The target is a nitroreductase from Actinomycetes.

Target sequence: MKGTCVMSVINEQVIAEFRASTGVVLEAMGGHFNGIQLLLLHTTGRRSGRQYVTPLVYIEDGERYVVAGSNAGADQEPAWVANIAAMPEVIIEVGERTLTAKPTILRDGLERDRLLAAMLAYSPDIREYQTKTERMFPLIVLDPAPA

Starting minibinder sequence: MKKLSVEESMKFFEENEEIAVELVRKILDVQNKSGKISPEELFKKFESEVGLNDLEREIAFALSQVIVEGPVGDVSEYND

All structures and binding effects described here are computed predictions, not measurements.

What happens with V75A and N79S in the binder's C-terminal loop? V75 rests against the target's M7, while N79 only grazes target A79. Predicted affinity is about the same. The alanine gives up M7 and the serine stays marginal, while binder D74 gains a hydrogen bond to target A72, perhaps offsetting the loss. The starting design remains the template, the best design so far, on which the next is built.

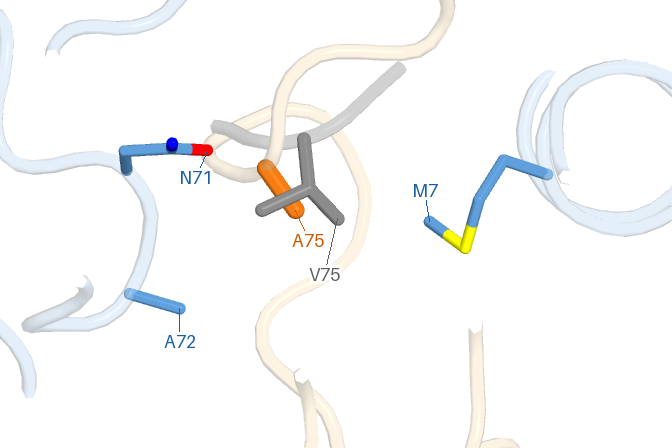
V75A beside target M7, N71 and A72, with the old side chain gray, the new one orange and target residues blue. Dashes in these pictures mark polar contacts in a single prediction; only those that persist from model to model count as bonds in the text.

How does the binder respond to A20K and K36N? A20, in helix 2, lightly touches target V6, and loop residue K36 brushes target G30. This design is a much poorer predicted binder and is dropped. It has no reliable modelled pose, so contacts cannot explain why. One possibility is that a long, charged lysine does not fit where the alanine sat.

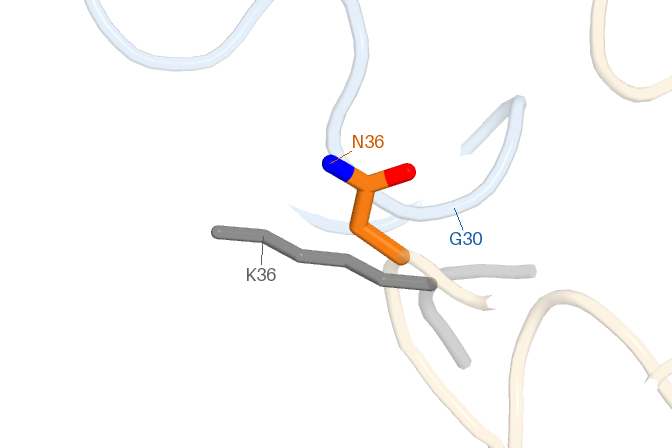
K36N shown with target G30.

What about V75F with S76G? In the template's loop, V75 meets target M7 and S76 skims target T54. Predicted affinity hardly moves, and the template stands. The phenylalanine keeps M7 and adds target A72, while the glycine lies near target N71. With both alanine and phenylalanine tolerated, size seems to matter little at position 75.

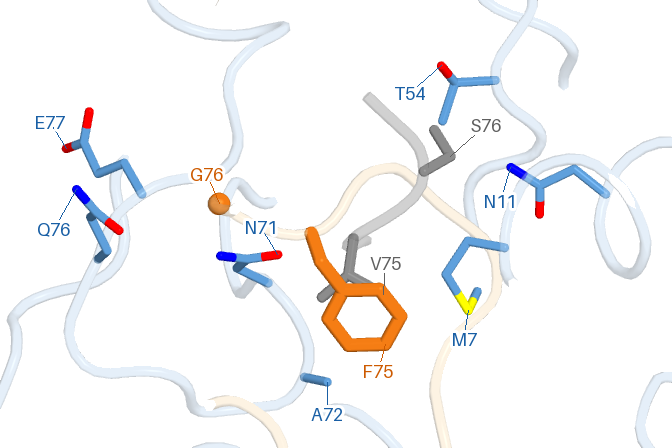
V75F and S76G among target residues including M7, T54, N71 and A72.

Do I67K and S76P change the picture? I67, in helix 4, sits at the edge of target I10 and M29, and S76 has its faint contact with target T54. Predicted affinity falls sharply, so neither is kept. The lysine lies against M29, and the proline has no lasting target contact. A charge beside hydrophobic residues could be costly, as could proline's restriction of the loop backbone.

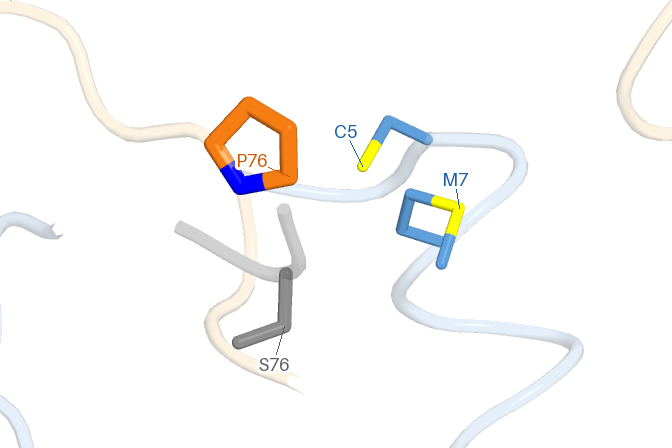
S76P near target C5 and M7, with the old binder superimposed on the new pose.

What do E7Y and D80L do? E7, in helix 1, touches target A74 and sits near the like-charged target D75. The terminal D80 contacts target G45 and hydrogen-bonds with target R46, R47, S48 and Y52. The predicted effect is neutral, leaving the template in place. The tyrosine finds no steady partner, while the leucine touches target A79 and bonds to S48 through its backbone. Relief of charge repulsion may balance the lost bonds, or those bonds may be worth little.

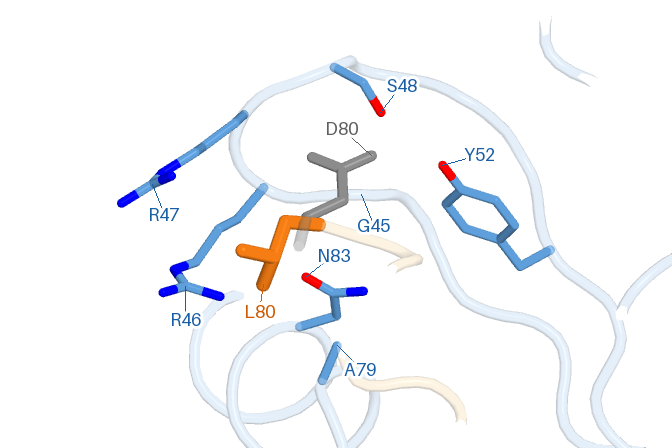
D80L with target G45, R46, R47, S48, Y52 and A79.

How do the loop substitutions V72T and E77F fare? V72 leans on target F33, and E77 just reaches target A79. This design is a better predicted binder and becomes the template. T72 now meets target H32 and makes a backbone hydrogen bond to target Y129. F77 covers target M7, N71 and A72, while binder V75 leaves M7. An aromatic ring probably buries this patch better than a glutamate could, though either substitution may drive the gain.

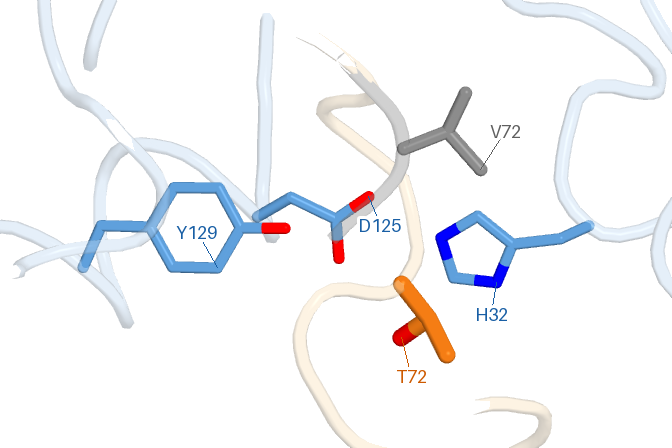
V72T with target H32, D125 and Y129, the old binder overlaid on the new pose.

What follows from N32S and G73R? N32, in helix 2, has glancing contacts with target Q13 and E27 to M29, and the backbone of loop residue G73 bonds to target D125. The predicted effect is strongly negative, and the pair is discarded. The serine loses touch with the target, yet the arginine forms a salt bridge with D125 and hydrogen bonds to target H32 and Y129. These contacts do not explain the drop; the loop may need glycine's flexibility.

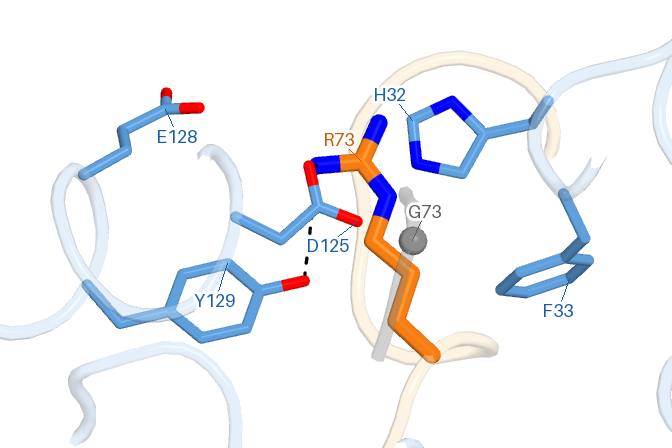
G73R with target H32, F33, D125, E128 and Y129.

What if the loop takes P71Y and N79Q? P71 rests on target M7, and N79 is loosely next to target Y52 and A79. Predicted affinity rises, and both substitutions enter the template. Y71 lies against target A72 and Y129 and hydrogen-bonds to target K132. Q79 bonds to target T43 and T54 and nestles against target Y52 and W80. Longer reach plausibly helps at both positions, but their shares cannot be separated.

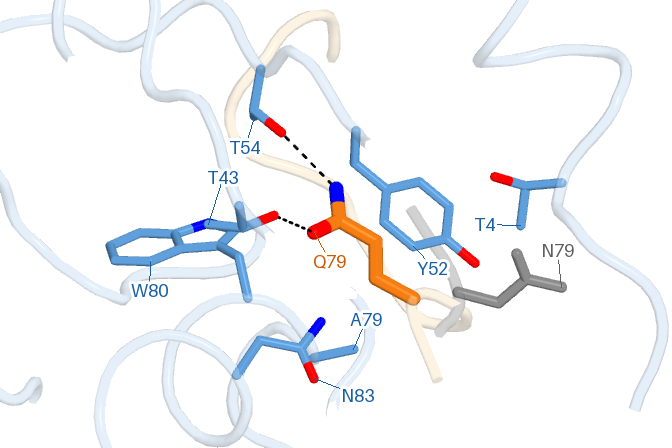
N79Q with target T43, Y52, T54, A79 and W80.

Where do A20Y and Y78L lead? A20 still grazes target V6, while Y78 in the loop contacts target K2. They give a far poorer predicted binder, which is set aside. No trustworthy pose emerges to inspect. Since the design with A20K behaves the same way, crowding at position 20 is a reasonable suspicion.

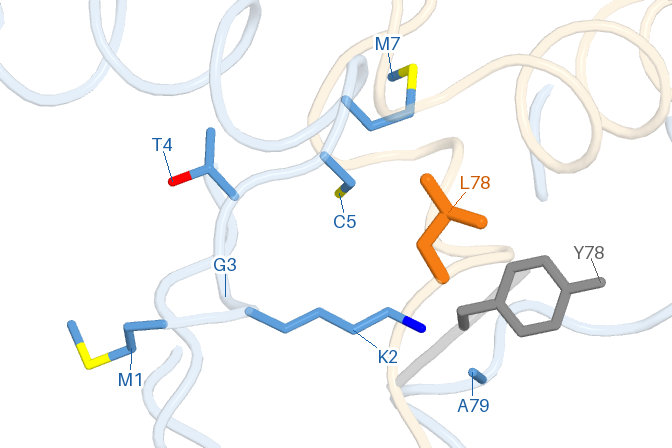
Y78L with target residues including K2, C5, M7 and A79.

How about G70F and Y78E? G70, at the end of helix 4, makes a backbone hydrogen bond to target Y129, and Y78 touches target K2. Predicted affinity holds level, so the template is unchanged. F70 keeps the backbone bond, E78 contacts target C5, and binder Y71 trades target A72 and Y129 for F33. Position 78 apparently needs no aromatic ring, which adds to the suspicion about A20Y.

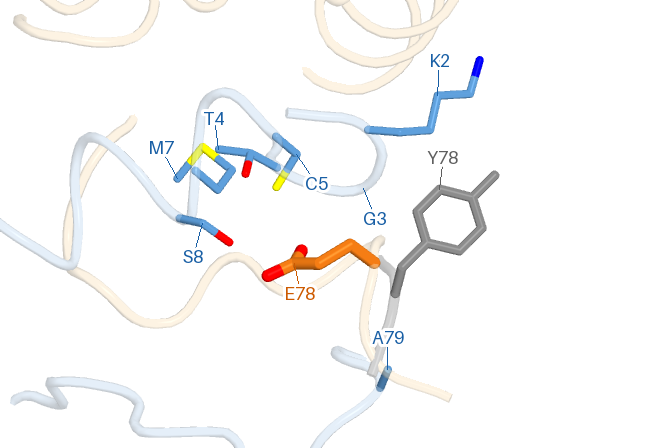
Y78E with target residues including K2, T4, C5 and S8.

What is the effect of Y71F and D80S? Y71 contacts target A72 and Y129 and bonds to target K132, while D80 uses its backbone to bond with target R46, R47 and Y52. The design is a comparable predicted binder and is not adopted. F71 settles on target M7 and A72, and S80 bonds to the target backbone from R46 to S48. This suggests that both the tyrosine hydroxyl and the aspartate side chain are dispensable.

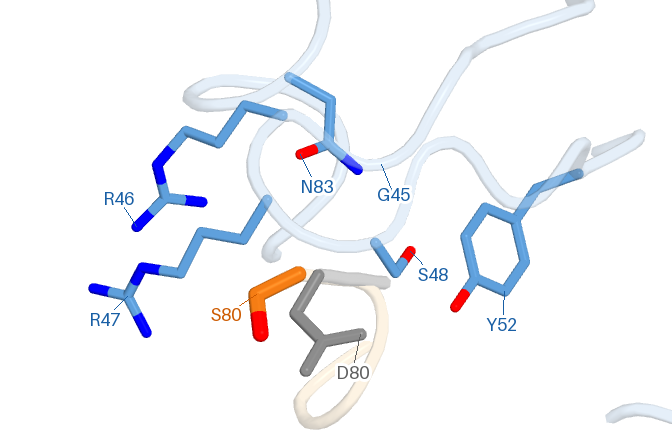
D80S with target G45, R46, R47, S48 and Y52.

And G70F paired with S76A? G70 has its backbone bond to target Y129, while S76 touches target P78 and bonds through its backbone to target N71 and A79. Predicted affinity is essentially unchanged, and the template stays. F70 now lies against target A72 and K132. Alanine preserves the serine's contacts, which suggests that the backbone matters most at position 76 and fits the results with glycine and proline.

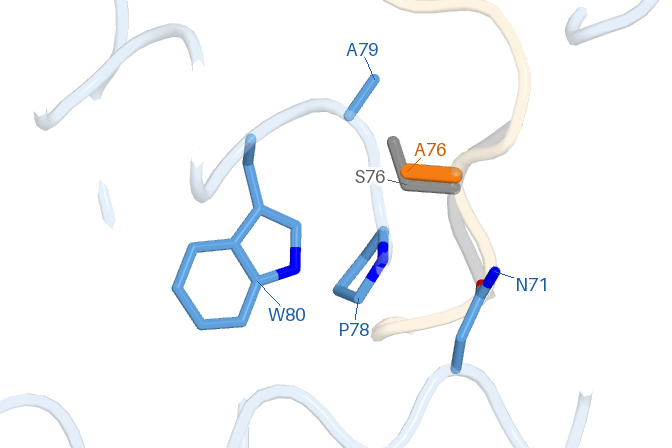
S76A with target N71, P78, A79 and W80.

What comes of L28I and Q79T? L28, in helix 2, presses on target I10. Q79 bonds to target T43 and T54 and touches target Y52 and W80. The predicted effect is negligible, and neither is carried forward. I28 spans target V9, I10 and Q13, while T79 has only a backbone bond to target R47. Binder Y78 moves onto target Y52 and A79, possibly standing in for the glutamine.

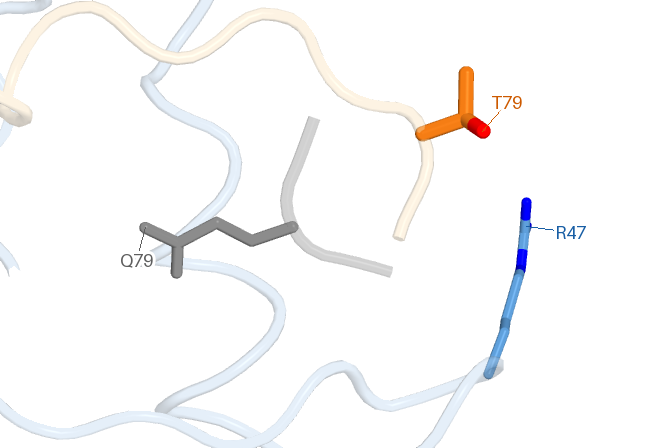
Q79T and target R47, with the old binder aligned to the new pose.

Does it matter if the loop's aspartates change, as D74N and D80E? D74 hydrogen-bonds with target S70, N71 and A72, and the D80 backbone bonds to target R46, R47 and Y52. Predicted affinity stays about where it is, as does the template. N74 retains just a backbone bond with N71, whereas E80 forms salt bridges with both arginines. A loss at one site may cancel a gain at the other, or both may be minor.

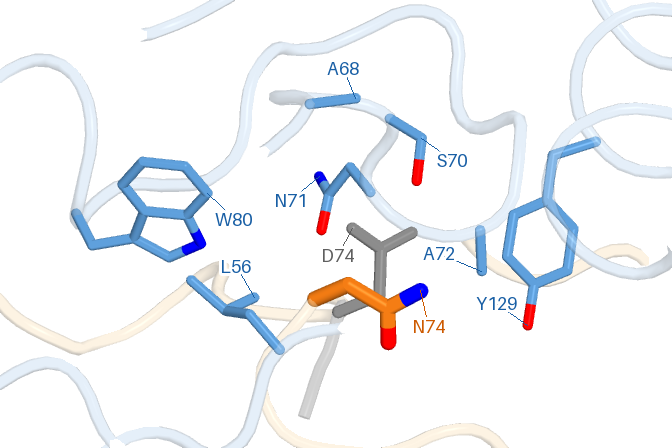
D74N with target L56, S70, N71, A72 and W80.

How do A20M and G73Y play out? A20 sits at the fringe of target V6, and the G73 backbone now bonds to target N11. Predicted affinity falls steeply, and the design is abandoned. M20 does engage V6, and Y73 keeps the N11 bond while reaching target F33, P55, L56, V57 and D125, but helix 1 loses its hold on target A74 and D75. Enlarging either small residue may strain the binder or shift how it sits.

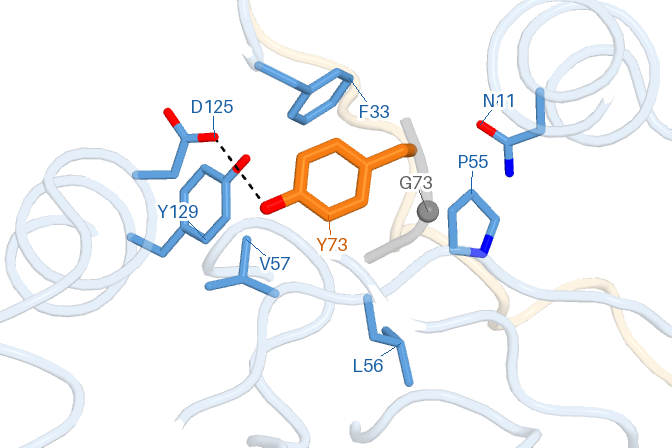
G73Y with target N11, F33, P55, L56, V57 and D125.

What happens when helix 2 takes L28M and N32R? L28 contacts target I10, and N32 only brushes target Q13. The result is neither a better nor a poorer predicted binder, so the template carries on. The methionine keeps I10 and adds Q13, while the arginine remains peripheral. Position 28 seems to accept leucine, isoleucine or methionine, all hydrophobic and similar in size.

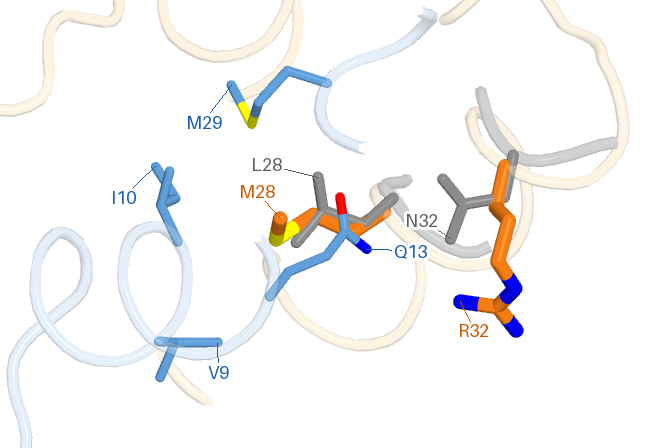
L28M and N32R with target V9, I10, Q13 and M29.

What do E14V and I67L bring? E14, in helix 1, is just within reach of target K2, and I67 rests on target M29. The predicted effect is positive, and this design is the new template. Binder V14 has no persistent target contact, while L67 touches target I10 as well as M29. Leucine's shape may suit this nonpolar patch, where lysine would be out of place. Binder E69 also no longer sits by the like-charged target E128, and E14V could contribute indirectly.

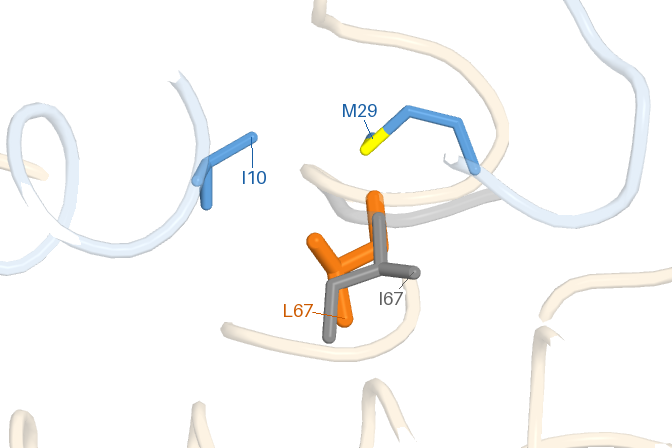
I67L with target I10 and M29.

How does the template respond to M1L and V66F? Neither M1, at the binder's N-terminus, nor V66, in helix 4, has a steady contact with the target. Predicted affinity rises, and both are kept. L1 stays off the interface, but F66 reaches target M7 and I10. Binder L28 also gains target M29, and Y71 gains target V14. The ring likely fills hydrophobic space that valine cannot reach, although it is not tested apart from M1L.

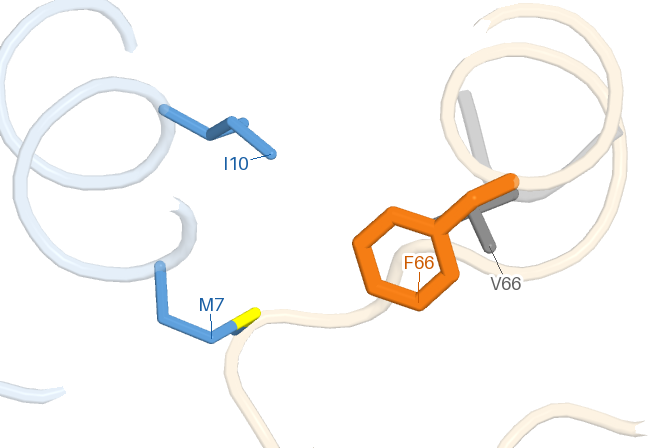
V66F with target M7 and I10.

What about V14S and Y71E? Binder V14 makes no regular target contact, while Y71 now sits among target M7, I10, V14, M29 and F33 and hydrogen-bonds to target N11. This design is a poorer predicted binder and is not retained. S14 remains off the interface, E71 only skirts target M7, A72, Y129 and K132, and binder L28 loses target Q13 and M29. Swapping a ring for a charge in nonpolar surroundings is the likelier cause, consistent with phenylalanine being tolerated earlier.

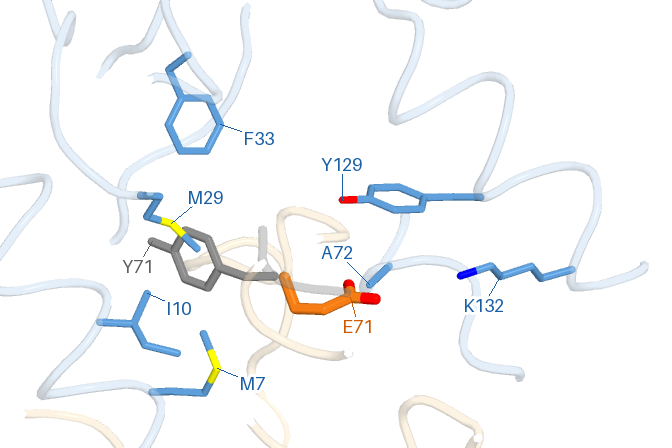
Y71E with target M7, I10, M29, F33, A72, Y129 and K132.

The best design overall carries M1L, E14V, V66F, I67L, P71Y, V72T, E77F and N79Q, and is a far better predicted binder than the start.

Its sequence is: LKKLSVEESMKFFVENEEIAVELVRKILDVQNKSGKISPEELFKKFESEVGLNDLEREIAFALSQFLVEGYTGDVSFYQD

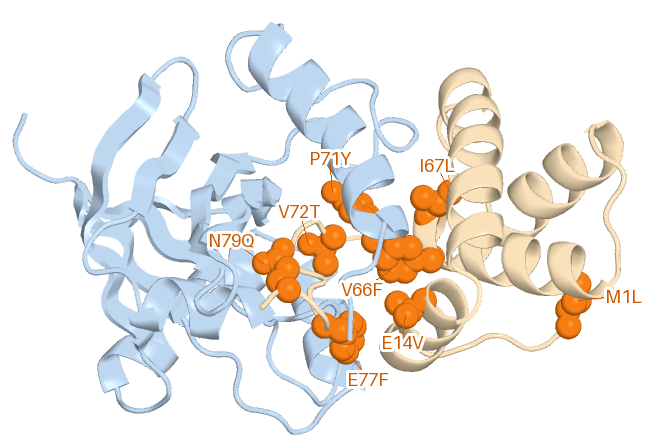
The whole final complex, with the target pale blue, the binder pale orange and side chains that differ from the start as orange spheres.

Above all, the predictions favor hydrophobic coverage of the target's V6, M7, V9 and I10 and the nearby M29 and F33. Binder M10, F13, V21, V24 and L63 supply part of it and are never varied. The favored additions are an aromatic ring at 66, leucine at 67 and an aromatic ring at 71, alongside a medium-sized hydrophobic residue at 28.

Along the binder's C-terminal loop, the predictions favor a mix of packing and hydrogen bonds: threonine at 72 by target Y129, phenylalanine at 77 against target N71, A74 and Q76, and glutamine at 79 by target Y52, though threonine is tolerated there. Binder D74, S76 and D80 provide polar contacts, yet these positions accept some substitutions with little predicted change, as do 70, 75 and 78.

The predictions disfavor large side chains in place of binder A20 or G73, lysine at 67, glutamate at 71 and proline at 76. Because substitutions always come in pairs, each of these preferences is an inference. Together they favor adding nonpolar bulk where it can reach the target's hydrophobic patch while keeping positions 20 and 73 small, even when a larger residue would touch more of the target.